A phenylalanine in a loop near the end of the target chain is the most distinctive residue of this site. The target is a bacterial V-type ATPase subunit, and the loop joins its N-terminal helical segment to form a largely hydrophobic surface with an arginine at one edge. All structures and outcomes here are computed, so statements about binding describe the quality of a predicted interface and have not been checked by experiment.

Target sequence: MILRPISTYSLVNAKVRARLSTLLGVETINRLAETRDLPEFYSALGGTIYEKIFSRPEITFDARVGERLLLEQEVEWHAELLQDLRGSERDLVAHFLEKYEIENLKTALRIREGNRDLGEMNYMIRKALPHQLPYQAIAEAASLDDALSLLSGTPFLAAARAYLDDYSERKTLFPIEIGLEIDYFKRLQEKVERLSKRDRAAARGLVGLEIDQKNISWLIRLKFYYDVPVGELLDYNIPGGAKVSRERLRLAFKADTMRDILKAALEQSYGRIADLLIKEEQLSKLYLLEIILWNYLIVEARRTLAGFPFTIGTVLAYLILKRTEIRNIITILNGKVYKMGRSEIDSHLRTAF

Starting design, an 84-residue minibinder: GEGEWKRMLEEVLADIRDPNPSAKKLLKKIIDLFEALMDAKQYELLLKYIDMIEEEAKGKKGGLPEVVFDILKYVRQEAREKMS

The predicted pose of the binder on its target:
Amino acid sequence: MILRPISTYSLVNAKVRARLSTLLGVETINRLAETRDLPEFYSALGGTIYEKIFSRPEITFDARVGERLLLEQEVEWHAELLQDLRGSERDLVAHFLEKYEIENLKTALRIREGNRDLGEMNYMIRKALPHQLPYQAIAEAASLDDALSLLSGTPFLAAARAYLDDYSERKTLFPIEIGLEIDYFKRLQEKVERLSKRDRAAARGLVGLEIDQKNISWLIRLKFYYDVPVGELLDYNIPGGAKVSRERLRLAFKADTMRDILKAALEQSYGRIADLLIKEEQLSKLYLLEIILWNYLIVEARRTLAGFPFTIGTVLAYLILKRTEIRNIITILNGKVYKMGRSEIDSHLRTAF
Amino acid sequence: GEGEWKRMLEEVLADIRDPNPSAKKLLKKIIDLFEALMDAKQYELLLKYIDMIEEEAKGKKGGLPEVVFDILKYVRQEAREKMS
Repeated sequence: MILRPISTYSLVNAKVRARLSTLLGVETINRLAETRDLPEFYSALGGTIYEKIFSRPEITFDARVGERLLLEQEVEWHAELLQDLRGSERDLVAHFLEKYEIENLKTALRIREGNRDLGEMNYMIRKALPHQLPYQAIAEAASLDDALSLLSGTPFLAAARAYLDDYSERKTLFPIEIGLEIDYFKRLQEKVERLSKRDRAAARGLVGLEIDQKNISWLIRLKFYYDVPVGELLDYNIPGGAKVSRERLRLAFKADTMRDILKAALEQSYGRIADLLIKEEQLSKLYLLEIILWNYLIVEARRTLAGFPFTIGTVLAYLILKRTEIRNIITILNGKVYKMGRSEIDSHLRTAF
Repeated sequence: GEGEWKRMLEEVLADIRDPNPSAKKLLKKIIDLFEALMDAKQYELLLKYIDMIEEEAKGKKGGLPEVVFDILKYVRQEAREKMS
């Protein structure tokens, strides 16, 4: 089949192209951010594909539910793409849905540990996800062992159990949470490696950039907020980064300041990004680092869309851009809920450079 | 053979002219026709059919999905590479 890429991706690309045409432009995002309060924000969503979400009565009684409803809509749009994919391509795209399950599982475990209020269950995604975990039972389990036993028949059980000794030693949940993420990315990489050569290259590029972001952001948190020694930091490294190797991270994290770490880790491979981070006066704020690294992923997604369209890269680029849009709407919504000023909202928005 | 390919082309052109075309059916018919011609190594005929499909698609009131034009572009490139 000489035309296999075209036959594989033509139908899903028709759907993706239609959805890309409905992405909110910068003008619309700015208009949403300019609204003064929640009623004005809801009105500004009129005429967009999000209008029906914010017409629901749950929003009237609790605006924080809007974040959950947006994420559930993202899950639905994601799942609809699977109808037009087959084989290893479908397996890869379906695997990204586990990210939502892992975030729910982290929340349920944090509630069980007493680190979060039980009412946070109201804001967890309720749409059907691949494993349909019993989050209520997990959150209410009498012991961690009982909670983990409810993961039987899923890959999450073995992933969590691998870090039980670290959990016991450190008296905190983060080793288990990181273990879930490492296992997720390990299984993701296996699915990427099953793809054809062209699809594999596209997926490695975009997935590897996300891994770079996760590693840098996470290891900084571990070093500076949890005081994890450099010799132990790389036990939590996610393999498969696109531009930053485990060895470069090891060497970079010997430095004492976040600025010197970022320069050492990023300068060689992310040059312009490192320059922006060095010039940023508020570099000590981890959220700014995360925004700047995400913006690199947006740029690469758009570059992918400008290239040959019959690869998995087109689907992945769409997912990145839709996630960005939904995250921006959530940022603005939360800004209105907590009555943040326009300048503060803008500092948290994800935009291309 | 050539009679069958012509029949397949006529079905594609008919679907393009349909006021309510099914994108799924149209894409399948285009891909089936182009695969048949590529398998038979009929690159000159394939390029001719691509030109005919493109002309019909450009004349269509209301337009066709952008992916149709992507297919024409990249199959044309592939056919030309096979001829050189």

The binder's second helix lays Lys24, Leu27, Ile31, Glu35 and Met38 along the target from Leu11 back to Met1. Its fourth helix sets Val67, Asp70, Ile71 and Tyr74 around the target's loop phenylalanine, Phe310, while Glu66 and Asp70 form salt bridges with target Arg17. Each candidate is built from and compared with the best design so far, called the template.

## Candidate 1

With Ile31Met/Met38Gln/Glu78Gln, predicted affinity falls. Binder residue 31 keeps target Ile6 but trades Ser7 for Leu3, and residue 38 keeps target Leu3 but trades Ile2 for Met1. Binder Gln78 adds contact with target Met1 and a hydrogen bond to the Ile2 backbone, while binder Val67 reaches target Asn13. A flexible methionine and a polar glutamine at 38 may fit this hydrophobic stretch less well, though their effects cannot be separated.

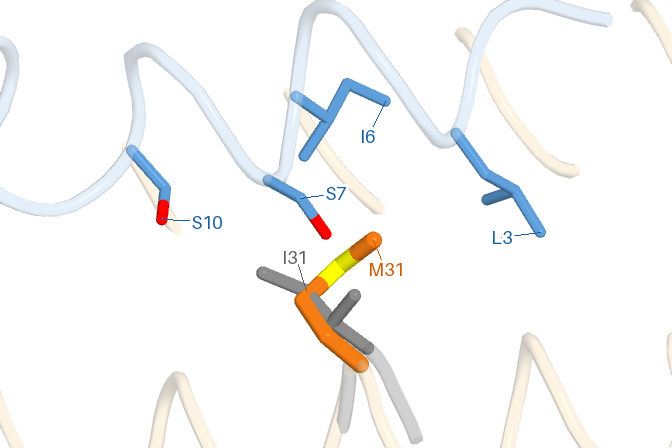
Ile31Met beside target Leu3, Ile6, Ser7 and Ser10, with the old side chain gray, the new one orange and target residues blue. Each close-up shows one of several predicted models, with close polar atoms joined by dashes; a bond that most other predictions lack is treated as absent in the text.

## Candidate 2

Glu35Met/Ile71Asn/Glu78His makes predicted affinity fall sharply, and the binder can no longer be placed reliably. In the template, Glu35 lies against target Met1 and Leu3, Ile71 against target Ile6 and Phe310, and Glu78 against target Ile2. Burying a polar amide between hydrophobic side chains at position 71 is a plausible cause, although the other mutations may contribute.

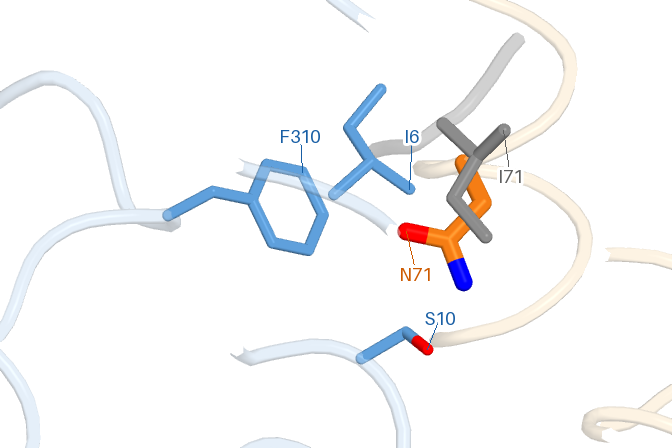
Ile71Asn with target Ile6, Ser10 and Phe310.

## Candidate 3

For Phe34His/Met38Ile/Tyr74Phe, predicted affinity falls steeply, leaving no dependable model of the complex. Beforehand, binder Phe34 grazes target Leu3, binder Met38 covers target Ile2 and Leu3, and binder Tyr74 rests on the target loop from Phe308 to Phe310. Added polarity at 34, branching at 38 or the missing hydroxyl at 74 could each be responsible.

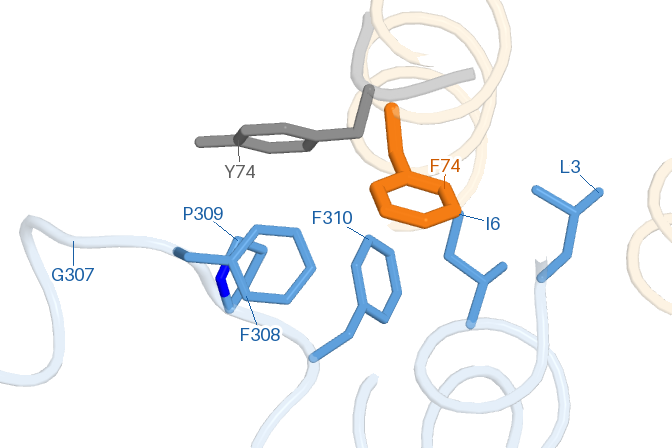
Tyr74Phe, overlaid on the template's pose, near target Phe308, Pro309 and Phe310.

## Candidate 4

Glu35Lys/Met38Val/Val67Ala leaves predicted affinity about the same, and the template is retained. Binder residues 35 and 38 both stay on target Leu3, while Ala67 gives up target Ser10 but keeps Ala14 and Phe310. Binder Pro65 now meets target Ala14, and binder Glu78 gains target Met1 and a hydrogen bond to the Ile2 backbone. These additions may offset the smaller side chains.

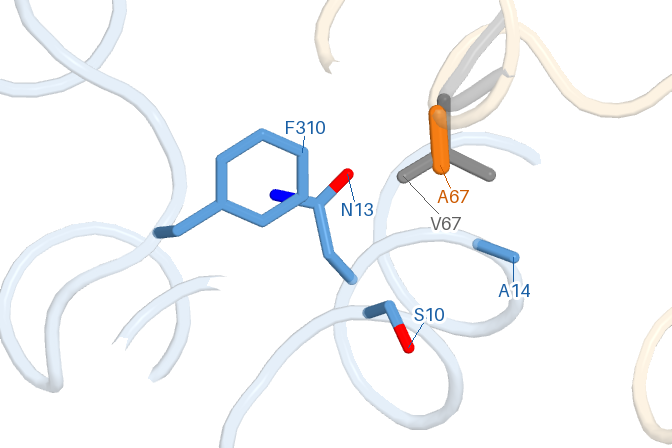
Val67Ala among target Ser10, Asn13, Ala14 and Phe310.

## Candidate 5

The single mutation Phe34Arg causes a large fall in predicted affinity, and the binder's position becomes uncertain. Binder Phe34 only brushes target Leu3, so direct contact explains little. The ring may instead support the binder's own helical packing, where a charged side chain would be costly.

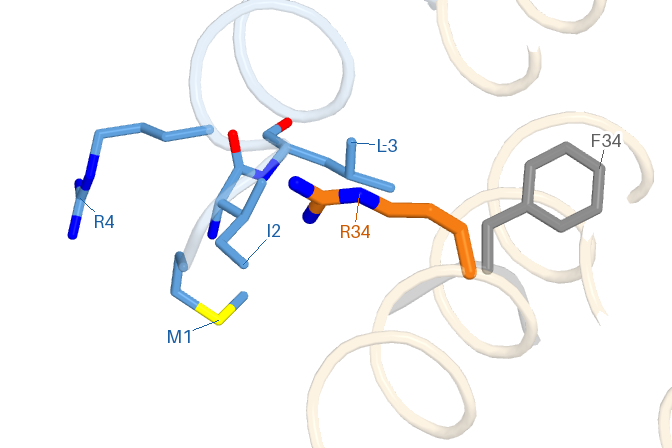
Phe34Arg, superimposed on the template's pose, with target Met1, Ile2, Leu3 and Arg4.

## Candidate 6

With Leu33Asn, predicted affinity rises, and this candidate becomes the template. Neither side chain at binder position 33 makes lasting contact with the target. Elsewhere, binder Glu78 gains a hydrogen bond to the backbone of target Ile2. A small adjustment of the helices is possible, but the same bond appears in candidate 4 without a net gain, so it is an incomplete explanation.

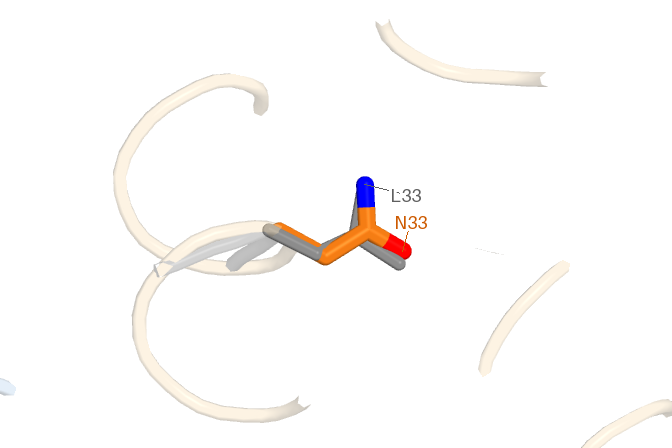
Leu33Asn, with no target residue close enough to draw.

## Candidate 7

Predicted affinity is essentially unchanged by Lys6Arg, which is not kept. The mutation preserves a positive charge on the binder's first helix, and neither residue engages the target consistently.

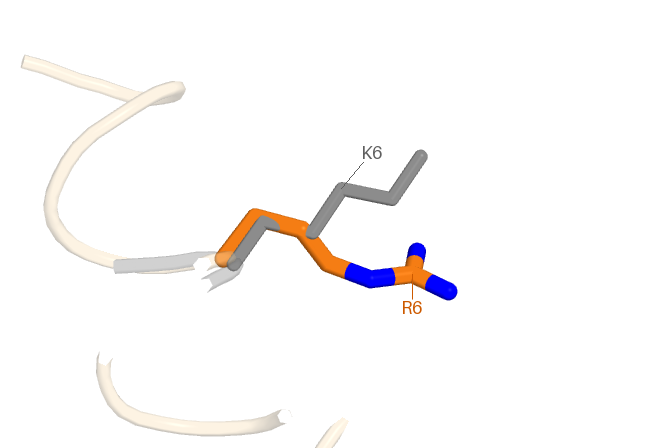
Lys6Arg, with no target residue within drawing range.

## Candidate 8

Lys25Glu also holds predicted affinity level and is set aside. Although binder position 25 neighbours the interface residue Lys24, it has no stable target contact before or after, which probably explains why reversing its charge matters so little.

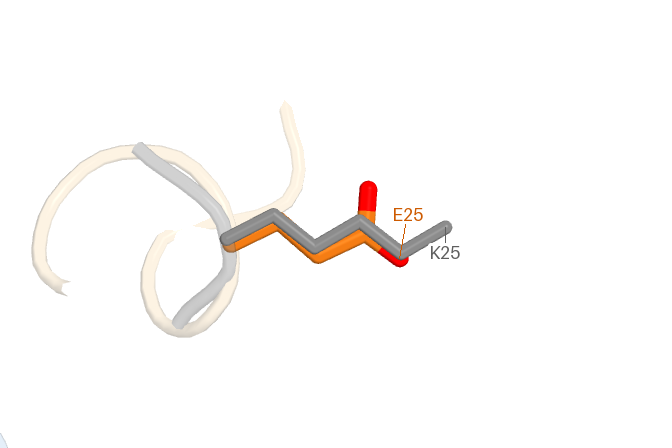
Lys25Glu, with no target residue near enough to appear.

## Candidate 9

After Lys24Leu, predicted affinity falls. Binder Lys24 rests against target Leu11, whereas the leucine hardly reaches it. Lysine's long aliphatic stem appears to provide packing that a shorter, branched side chain cannot, despite being more hydrophobic.

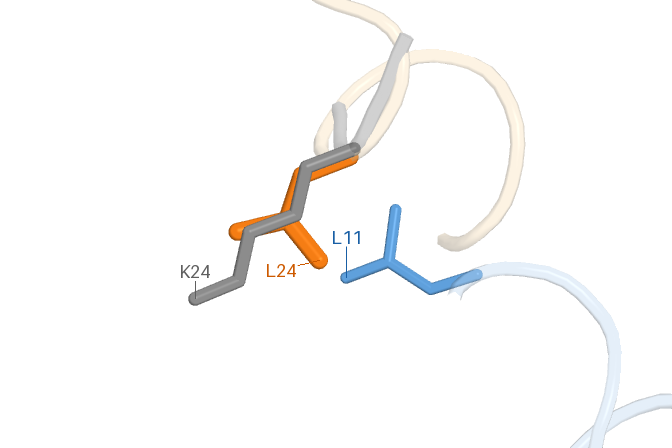
Lys24Leu next to target Leu11.

## Candidate 10

Met38Asp/Tyr74Val/Glu78Ile brings a steep fall in predicted affinity, with no trustworthy bound arrangement. The mutations put a charge where binder Met38 covers target Leu3, remove the ring lying on target Phe308 and Pro309, and eliminate the side chain that hydrogen-bonds to target Ile2. Each is plausibly harmful, but none is isolated.

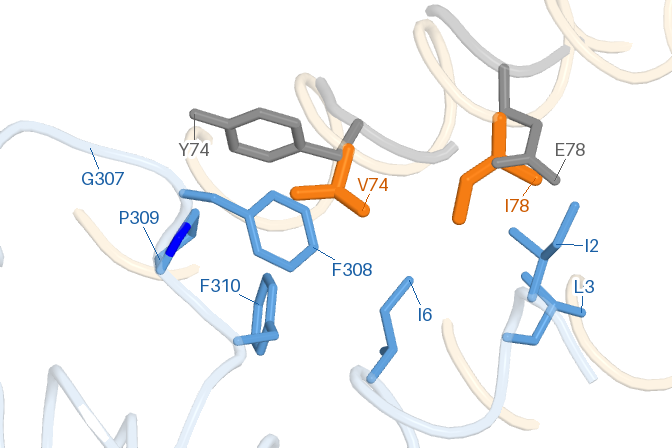
Tyr74Val/Glu78Ile with target Ile2, Leu3, Ile6 and the loop from Gly307 to Phe310.

## Candidate 11

Under Leu27Val/Ile31Tyr/Tyr74Asn, predicted affinity falls far below the template's, and the complex is poorly defined. Binder Leu27 originally contacts target Ser10 and Leu11, and binder Ile31 contacts target Ile6 and Ser7. Valine may be too short and tyrosine too bulky for those places, while asparagine at 74 offers little surface for target Phe308 and Pro309.

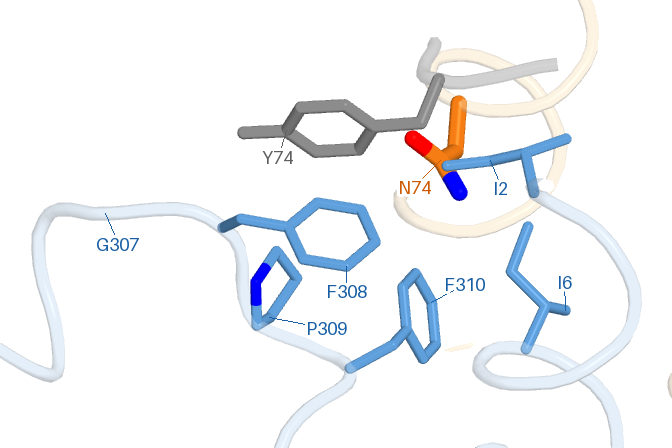
Tyr74Asn, placed on the template's pose, facing target Phe308, Pro309 and Phe310.

## Candidate 12

Leu27Ala/Tyr74Glu/Glu78His likewise produces a large fall in predicted affinity, and no binding geometry is credible. Alanine removes most of the side chain that meets target Ser10 and Leu11, glutamate brings charge to the nonpolar target Phe308 and Pro309, and histidine may not reproduce the bond to target Ile2. Every candidate altering binder Tyr74 has fared badly, though always alongside other mutations.

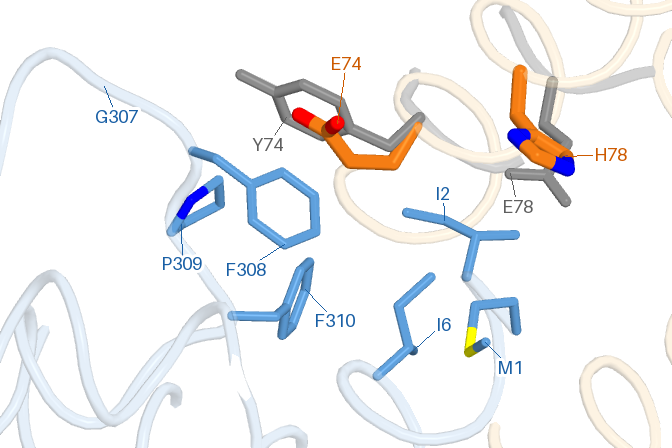
Tyr74Glu/Glu78His near target Met1, Ile2, Ile6 and the loop from Gly307 to Phe310.

## Candidate 13

When Glu78Leu is made alone, predicted affinity falls. Binder Glu78 both lies against target Ile2 and hydrogen-bonds to its backbone, whereas leucine cannot form that bond and only skims target Ile2 and Leu3. Binder Phe34 also loses target Leu3. New contacts from binder Met38, Tyr74 and Val75 to target Ile2, Phe310 and Leu3, respectively, do not compensate. Backbone amides at the start of a helix often lack partners, which may explain the preference for an acceptor here.

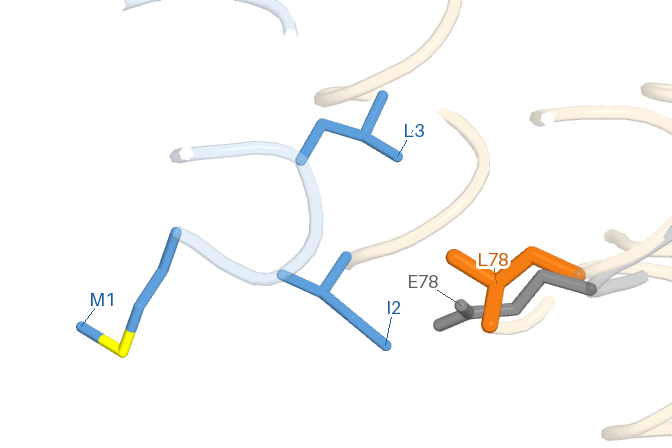
Glu78Leu beside target Met1, Ile2 and Leu3.

## Candidate 14

With Trp5Tyr/Ala23Pro/Glu35Lys, predicted affinity rises sharply, and all three mutations join Leu33Asn in the template. Binder residue 5 still has no persistent target contact, Pro23 lightly touches target Leu11, and Lys35 only grazes target Met1 and Leu3, where glutamate sat against Leu3. On the fourth helix, binder Glu66 gains packing against target Arg17, and binder Val67 against target Asn13.

These modest changes do not readily explain so large a gain. Proline may stabilize the start of the second helix, or tyrosine may alter internal packing, but no mutation can be credited individually.

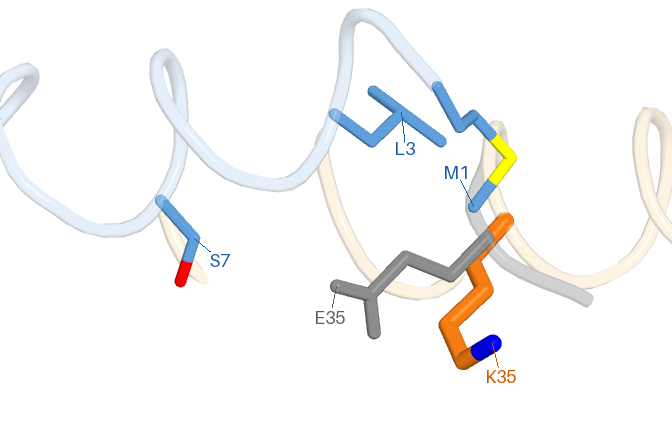
Glu35Lys with target Met1, Leu3 and Ser7.

## Candidate 15

Ile71Tyr leads to a severe fall in predicted affinity, and the binder loses its well-defined placement. Binder Ile71 fits against target Ile6 and Phe310, where a larger ring bearing a hydroxyl probably has no room. Together with the asparagine in candidate 2, this suggests a need for a compact hydrophobic side chain.

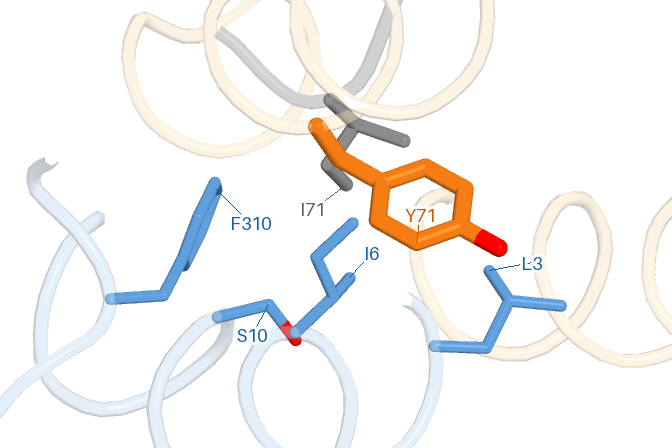
Ile71Tyr, overlaid on the template's pose, among target Leu3, Ile6, Ser10 and Phe310.

## Candidate 16

Predicted affinity falls with Glu66Ile. Binder Glu66 lies alongside target Arg17, while isoleucine maintains no contact with the target. A long acidic side chain presumably suits this positively charged edge better than a branched hydrocarbon.

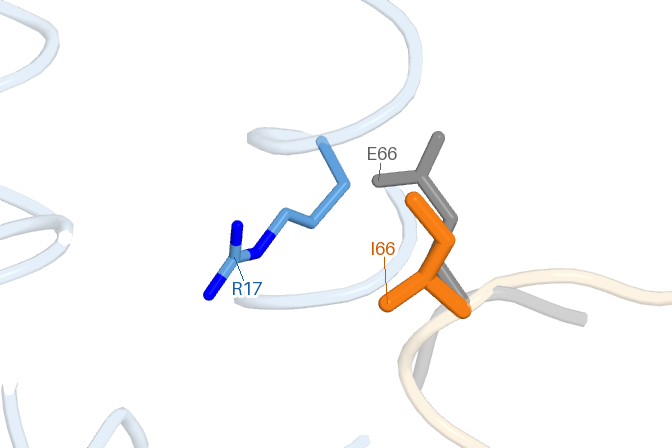
Glu66Ile near target Arg17.

## The final design

The best design is candidate 14, which carries Trp5Tyr/Ala23Pro/Leu33Asn/Glu35Lys. Its interface is modelled with confidence, and its predicted affinity is far above that of the starting design.

Final sequence: GEGEYKRMLEEVLADIRDPNPSPKKLLKKIIDNFKALMDAKQYELLLKYIDMIEEEAKGKKGGLPEVVFDILKYVRQEAREKMS

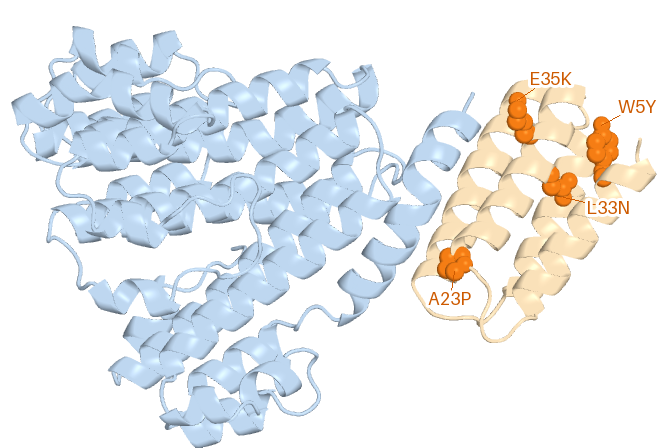
The final complex, with the target pale blue, the binder pale orange and side chains that differ from the start as orange spheres.

The predictions favor two helices presenting a closely fitted hydrophobic face. On the fourth helix, binder Val67 and Ile71 meet target Phe310, and binder Tyr74 covers target Phe308 and Pro309. Position 71 appears to need a compact aliphatic residue, whereas 67 tolerates alanine in one combination. On the second helix, binder Lys24, Leu27 and Ile31 follow the target from Leu11 to Ile6, and binder Phe34 and Met38 cover target Leu3. Single mutations support a long side chain at 24 and phenylalanine over arginine at 34, while the evidence for 27, 31, 38 and 74 comes only from combinations.

At the edges, the predictions favor acidic binder residues: Glu78 for the backbone of target Ile2, and Glu66 beside target Arg17, with which the unvaried binder Asp70 forms a salt bridge. The gains come from peripheral positions, which appear the safer places to vary. The changes to avoid are extra bulk at 71, positive charge at 34, branched hydrophobic replacements at 24, 66 or 78, and probably polar or charged substitutions within the hydrophobic face.